# Design review: a nanobody against a Thiothrix ketosteroid isomerase homolog

The nanobody covers a mixed surface on the ketosteroid isomerase homolog from Thiothrix. Helices and strands contribute a pocket of aromatic and aliphatic side chains, a border of charged residues, and a hydrophobic patch around a tryptophan.

Target sequence: MMNSIEQTLYETLHGWYEAIHLHDLQTAADMLTPDFRIVEHTEILDKAELLARLEDGMAYGTQTSELVDFNAQSQGDFAWATLRNCEVWTPNDAEPPMDLEFVETVIFQYLDGRWLIAHYHATNTNPLPPPDTEA

Starting nanobody: QVQLVESGGGLVQAGGSLRLSCAASGSIFGTSNQGWYRQAPGKQRELVAAISPNGNTFYADSVKGRFTLSRDNAKNTVYLQMNSLKPEDTAVYYCNVFSFIPYWGQGTQVTVSS

Here is the predicted structure of the unmutated complex.
């Protein structure tokens, strides 16, 4: 059961993913603080760097995110959450969908009357493929 | 840093074959969807083929039965075997790792002469 603030944060993050998945980068940018940072793999990017990377990103097929185990706390104008994100990409209806799994930490800041995403950290949790077996 | 290095492009006669390679950083290899896009002059970039961490594959209708993805986990490399090439396959082919932050290679030119 999510409380009112936790539900708002969930909807903020889910809406951010939806904007990105629809290639609505203006909406996605408006949901980030001016000093936003993302950590993923071996990279740390600021807001402008992320948006530039997403501009070349995926508008092929459909993508959805299912956010599970969402757990958030807030204090004053700051909040933080942990979650699993089960992301599904369907390039074409005739093919099986493709899945990615992440665990995430997200920091939110209340600014000018709304919650914005200030910091995002994601780690892929898909299993590594087994080593190839040579014939 | 995350790097994708493509190789294997070139000039080939129609009906011929080429094998494209994409070597990826080990930290992103196999945990993300990997694939190939292509872009012909004056056209939008289009998805050609992709493989998920689970091994599920996608092929564009225009290449089904002619192109095959495979992996070599020991070399952190994904291959695109392109057989029965046609002039309309002429394009710059880009390796891609689809994660939240997309990663692209520099592209490799494939030219199929009639």
């Amino acid at each position: 059961m999510m409380n009112s603030i936790e539900q708002t944060l969930y909807e903020t993050l889910h809406g951010w993913y939806e904007a990105i998945h629809l290639h609505d980068l203006q909406t996605a940018a408006d949901m980030l603080t001016p000093d936003f940072r993302i950590v993923e793999h071996t990279e740390i990017l600021d807001k402008a760097e992320l948006l530039a990377r997403l501009e070349d990103g995926m508008a092929y097929g459909t993508q959805t995110s299912e956010l599970v185990d969402f757990n958030a706390q807030s204090q004053g104008d700051f909040a933080w959450a942990t979650l699993r994100n089960c992301e599904v990409w369907t390039p074409n209806d005739a093919e099986p969908p493709m899945d990615l799994e992440f665990v995430e930490t997200v920091i939110f800041q209340y600014l000018d009357g709304r919650w914005l995403i200030a910091h995002y950290h994601a780690t892929n949790t898909n299993p590594l493929p087994p080593p190839d077996t040579e014939a | 840093q995350v790097q994708l290095v493509e190789s294997g492009g070139g000039l080939v006669q129609a009906g011929g074959s080429l094998r494209l390679s994409c070597a990826a950083s080990g930290s992103i290899f196999g945990t993300s969807n990997q694939g190939w896009y292509r872009q012909a002059p004056g056209k939008q970039r289009e998805l050609v083929a992709a493989i998920s961490p689970n091994g599920n594959t996608f092929y564009a209708d225009s290449v089904k039965g002619r192109f095959t993805l495979s992996r070599d986990n020991a070399k952190n490399t994904v291959y695109l075997q392109m057989n029965s090439l046609k002039p309309e396959d002429t394009a710059v082919y880009y390796c891609n790792v689809f994660s939240f932050i997309p990663y692209w290679g520099q592209g490799t030119q494939v030219t199929v002469s009639s």

Numbering is sequential along each chain and follows no antibody scheme. Initially, binder F100 in CDR3 sits in the pocket formed by target W16, Y17, I38 and Y120, while its neighbors meet target E40, H41, E43 and R53. CDR1 and CDR2 cover the patch at target W89, M98 and L100.

All structures and outcomes here come from computation, with nothing measured. Each candidate makes one substitution in the incumbent, the best design so far, and is compared with it.

## F29Y

Predicted affinity is essentially unchanged, and the starting design remains the incumbent. In CDR1, phenylalanine grazes target L128, whereas tyrosine rests against target P129 to no evident advantage.

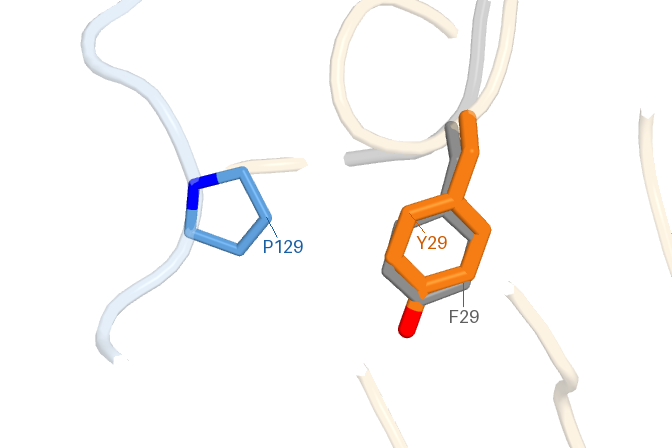
F29Y beside target P129, with the old side chain in gray, the new one in orange and the target in blue. Dashes in these pictures mark polar contacts in a single prediction; the description keeps to bonds found in a majority of the models.

## F98K

This CDR3 substitution is predicted to improve binding and enters the incumbent. Phenylalanine lies against target W89, while lysine only brushes target Q63 and L100. These contacts do not explain the gain, although a positive charge may suit this acidic target.

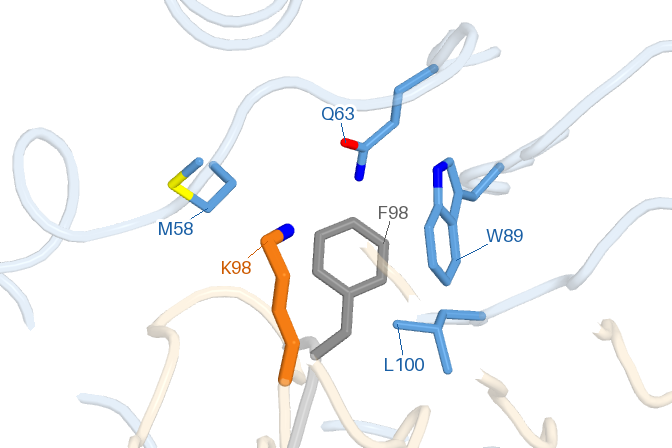
F98K with target M58, Q63, W89 and L100.

## F58Y

Predicted binding holds level, so F58 stays. The CDR2 ring keeps its contact with target P91 and N92 but loses target E95, and the added hydroxyl finds no steady hydrogen-bond partner on the target.

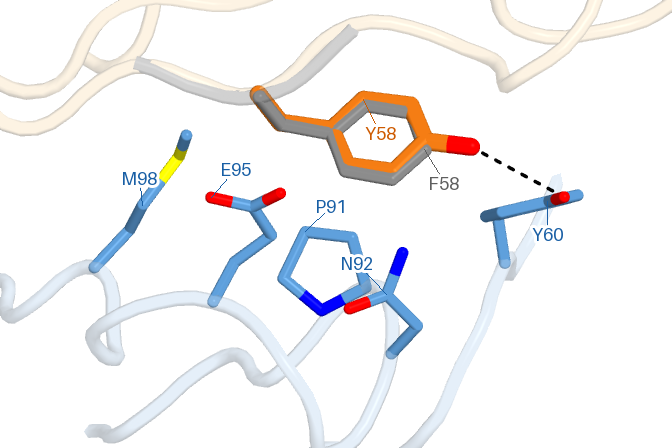
F58Y with target Y60, P91, N92, E95 and M98.

## N33I

Isoleucine is predicted to stabilize the complex and is carried forward. Like asparagine, it touches target W89 and L100 from CDR1, and it also reaches target M98. A nonpolar side chain probably matches this hydrophobic patch better than an amide does. Nearby shifts may also matter: binder T31 gains a hydrogen bond to target N124 and contact with N126, while binder P53 leaves target L100.

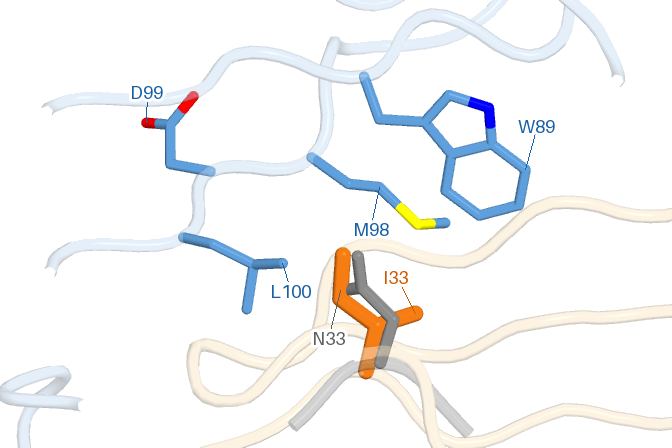
N33I with target W89, M98, D99 and L100.

## S99R

The candidate is predicted to bind about as well as the incumbent, which keeps serine. In CDR3, a hydrogen bond to target E40 becomes a salt bridge, and arginine also leans on target H41 and N124. However, binder F100 and I101 lose their backbone hydrogen bonds to target E40, which may cancel the benefit.

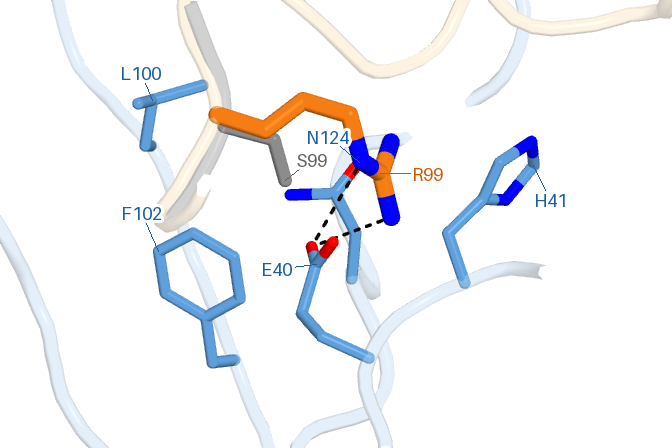
S99R with target E40, H41 and N124.

## T57I

There is no appreciable change in predicted affinity, and T57 remains. Threonine in CDR2 skims target E95 and M98, while isoleucine meets the target's terminal A135, probably too mobile a partner to offer much.

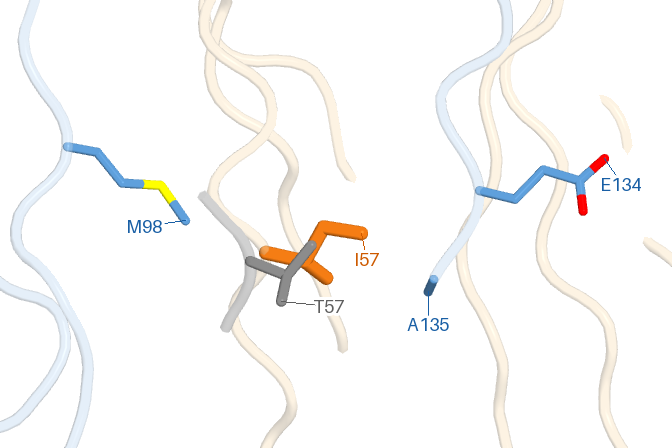
T57I with target M98, E134 and A135.

## Y103H

Histidine leaves predicted binding about the same and is not adopted. Tyrosine in CDR3 lies against target H41 and E43. Histidine gives up the former but hydrogen-bonds to target E43 and R53, apparently an even exchange of ring contact for polar bonds.

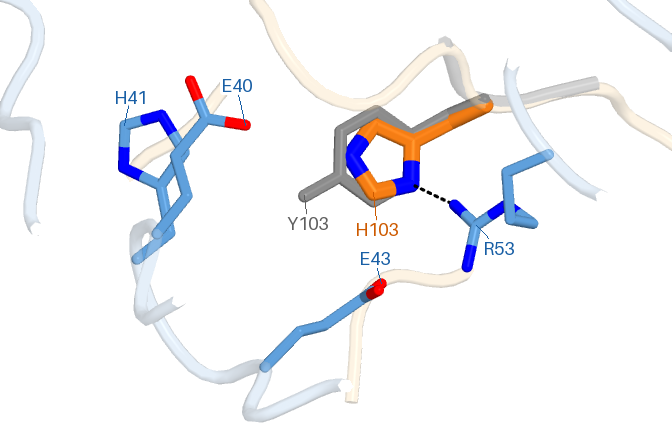
Y103H with target E40, H41, E43 and R53.

## P102H

Predicted affinity increases, and H102 joins K98 and I33 in the incumbent. Proline in CDR3 contacts target R53 and forms a backbone hydrogen bond with it. Histidine instead settles against target G57 and W89.

The framework contacts shift too. Binder Y37 and R45 meet target Y60, and the backbone of binder V2 bonds to target E43, while binder L47 leaves target Y60 and W89. The gain may come from the new ring contact, from a reseating that proline's rigid backbone prevents, or from both.

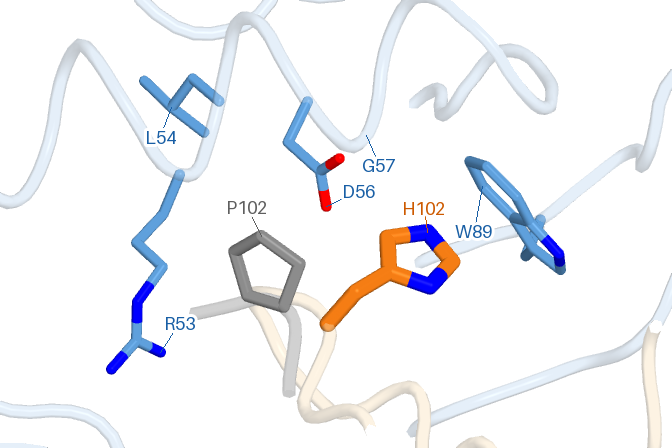
P102H with target R53, G57 and W89.

## T57I in the H102 background

The predicted effect is again neutral, and the incumbent stands. Isoleucine trades a glancing contact with target M98 for contact with target A135, further suggesting that the chain end has little to give.

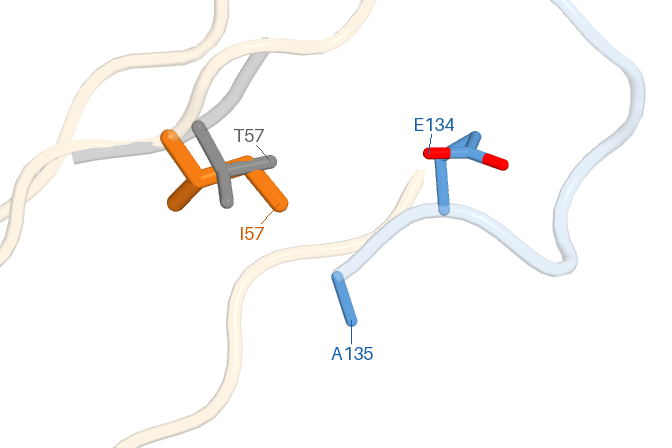
T57I with target E134 and A135.

## N56K

Lysine is predicted neither to boost nor to diminish binding, so it is left out. Binder N56 in CDR2 has no persistent target contact in this incumbent, whereas lysine hydrogen-bonds to the backbone of target P97. Competition from water may leave that bond with little net value.

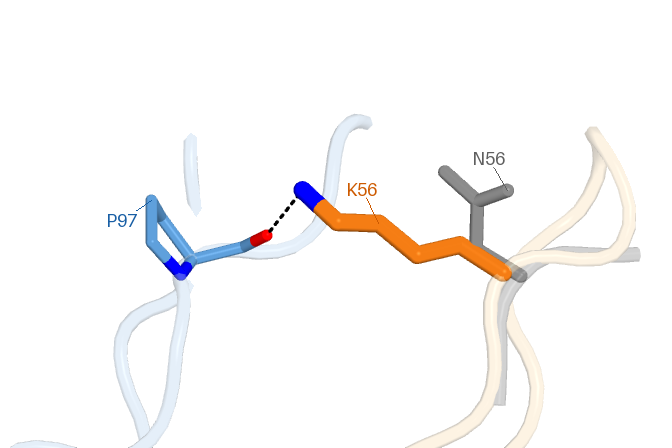
N56K with target P97.

## Y103H in the H102 background

Predicted affinity once more stays level, and tyrosine is retained. Both rings hydrogen-bond to target E40 and touch target E43. Histidine adds a hydrogen bond to target E43 but loses target H41, and the backbone bond from binder V2 disappears. The gains and losses seem to balance.

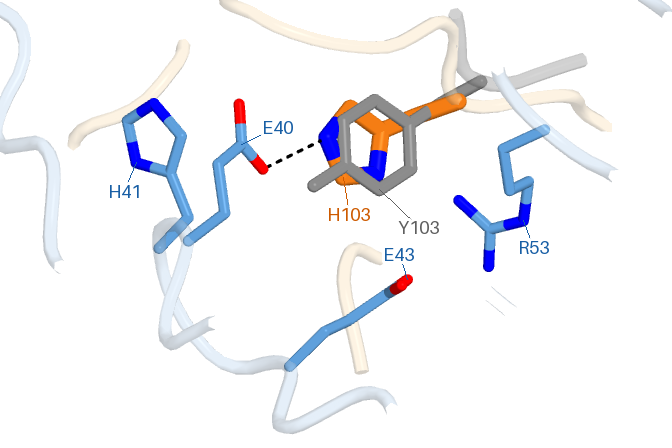
Y103H among target E40, H41, E43 and R53.

## Y103E

Glutamate is predicted to impair binding and is dropped. It forms a salt bridge with target R53, but forfeits tyrosine's hydrogen bond to target E40 and its ring contacts, and brings negative charge close to target E43. Binder F100 also shifts from target F102 and Y120 toward L50 and L54. Since histidine is tolerated here, charge repulsion and loss of the ring are plausible causes.

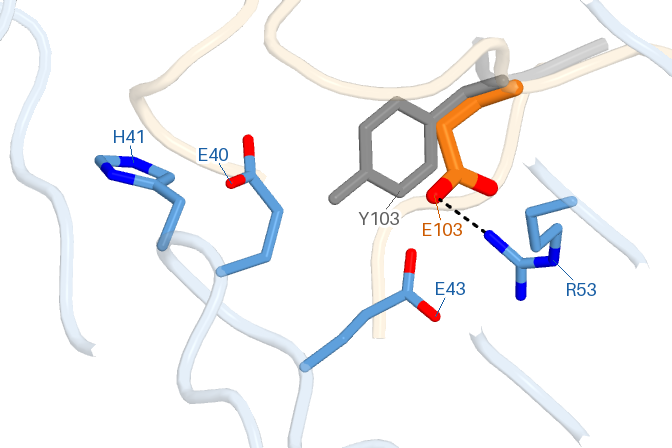
Y103E with target E40, H41, E43 and R53.

## G30S

The predicted stability of the complex hardly moves, and G30 stays. Glycine grazes target P127 and serine grazes target L128, so this CDR1 position remains peripheral either way.

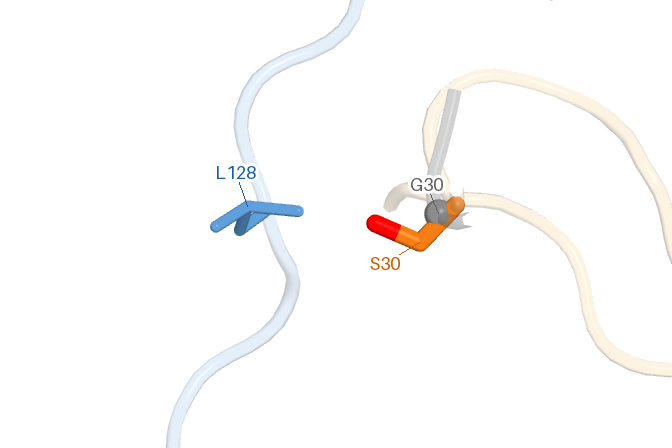
G30S with target L128.

## S99T

This substitution is predicted to destabilize the complex, so serine remains. Serine hydrogen-bonds to target E40, H41 and N124 in the incumbent, and threonine keeps only the bond to E40. Binder F100 also loses its backbone bond to target E40 and its contact with target F102. Size alone is an unlikely cause, because arginine is tolerated in an earlier incumbent. Threonine's branch next to the backbone may disturb the loop without a salt bridge to compensate.

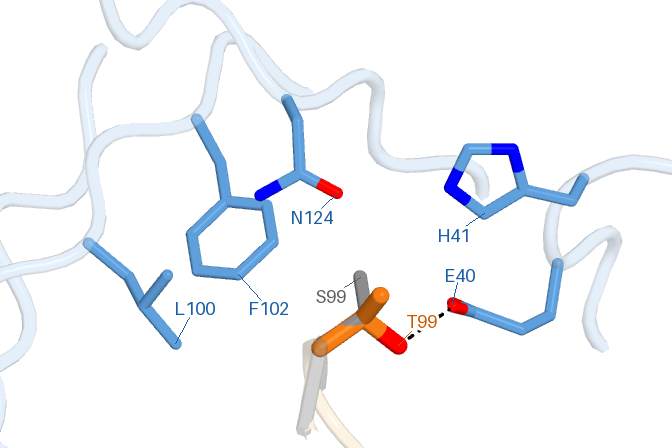
S99T with target E40, H41, F102 and N124.

## I101D

Predicted affinity decreases sharply, and the incumbent keeps isoleucine. Both CDR3 side chains lie against target R53, and aspartate even adds a salt bridge to it. Its carboxylate also sits near target E40, however. Repulsion and the cost of stripping water from a charged group probably far outweigh the new pairing.

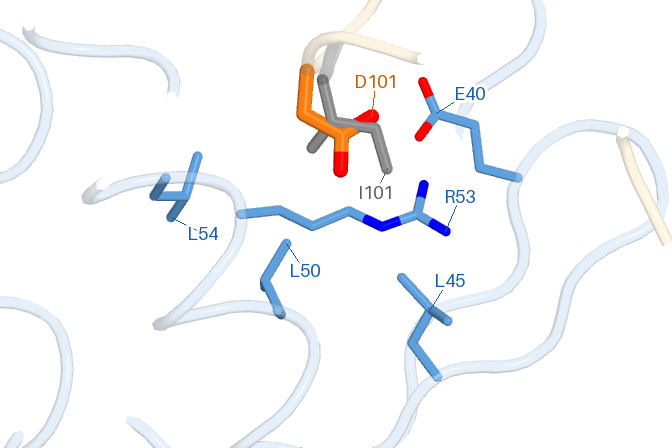
I101D with target E40, L45, L50, R53 and L54.

## T31S

Serine makes no real difference to predicted binding and is not carried forward. This CDR1 residue keeps its backbone hydrogen bond to target N124 but no longer nestles against it, suggesting that threonine's methyl group is dispensable.

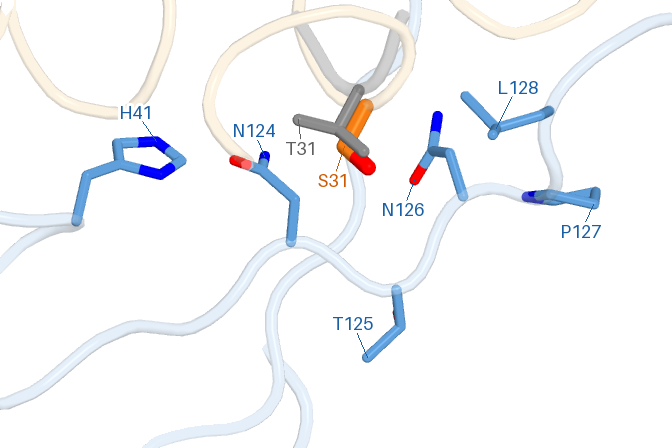
T31S with target H41, N124 and N126.

## F100H

Histidine is predicted to diminish binding, and F100 stays. Phenylalanine contacts target W16, Y17, I38, F102 and Y120. Histidine keeps the last two and hydrogen-bonds to target E87, E104 and Y120, but loses the rest of that hydrophobic lining. The polar bonds apparently fail to repay the lost nonpolar contact.

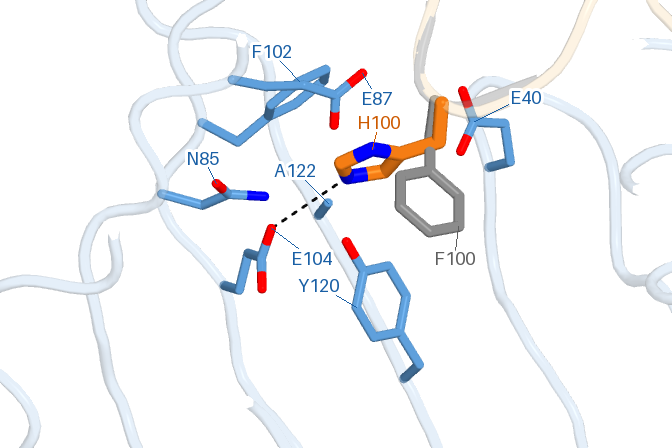
F100H with target E40, E87, F102, E104 and Y120.

## N33I, F98K and P102H together

The best design overall carries these three substitutions and is predicted to bind far better than the starting nanobody.

Final sequence: QVQLVESGGGLVQAGGSLRLSCAASGSIFGTSIQGWYRQAPGKQRELVAAISPNGNTFYADSVKGRFTLSRDNAKNTVYLQMNSLKPEDTAVYYCNVKSFIHYWGQGTQVTVSS

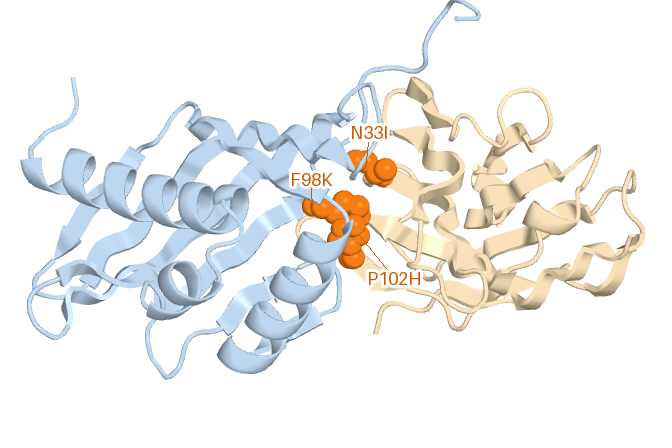
The final complex, with the target in pale blue, the binder in pale orange and the N33I, F98K and P102H side chains as orange spheres.

## What this target wants from a binder

The predictions favor an interface centered on CDR3. Binder position 100 suits a nonpolar aromatic ring in the pocket. Serine at 99 bonds to target E40, H41 and N124, isoleucine at 101 lies along target R53, and either tyrosine or histidine serves at 103.

Around target W89, the predictions favor a hydrophobic side chain at binder position 33, histidine over proline at 102, and lysine over phenylalanine at 98. In the final model, that lysine touches target W89, hydrogen-bonds to target Q63 and forms a salt bridge with target E87, although these interactions are absent when it first appears.

The changes to avoid, by prediction, are threonine at binder position 99, histidine at 100, and acidic residues at 101 or 103, where pairing with target R53 also means approaching target E40 or E43. The substitutions tried at binder positions 29 to 31 and 56 to 58 leave predicted affinity about where it is, even when they add a contact.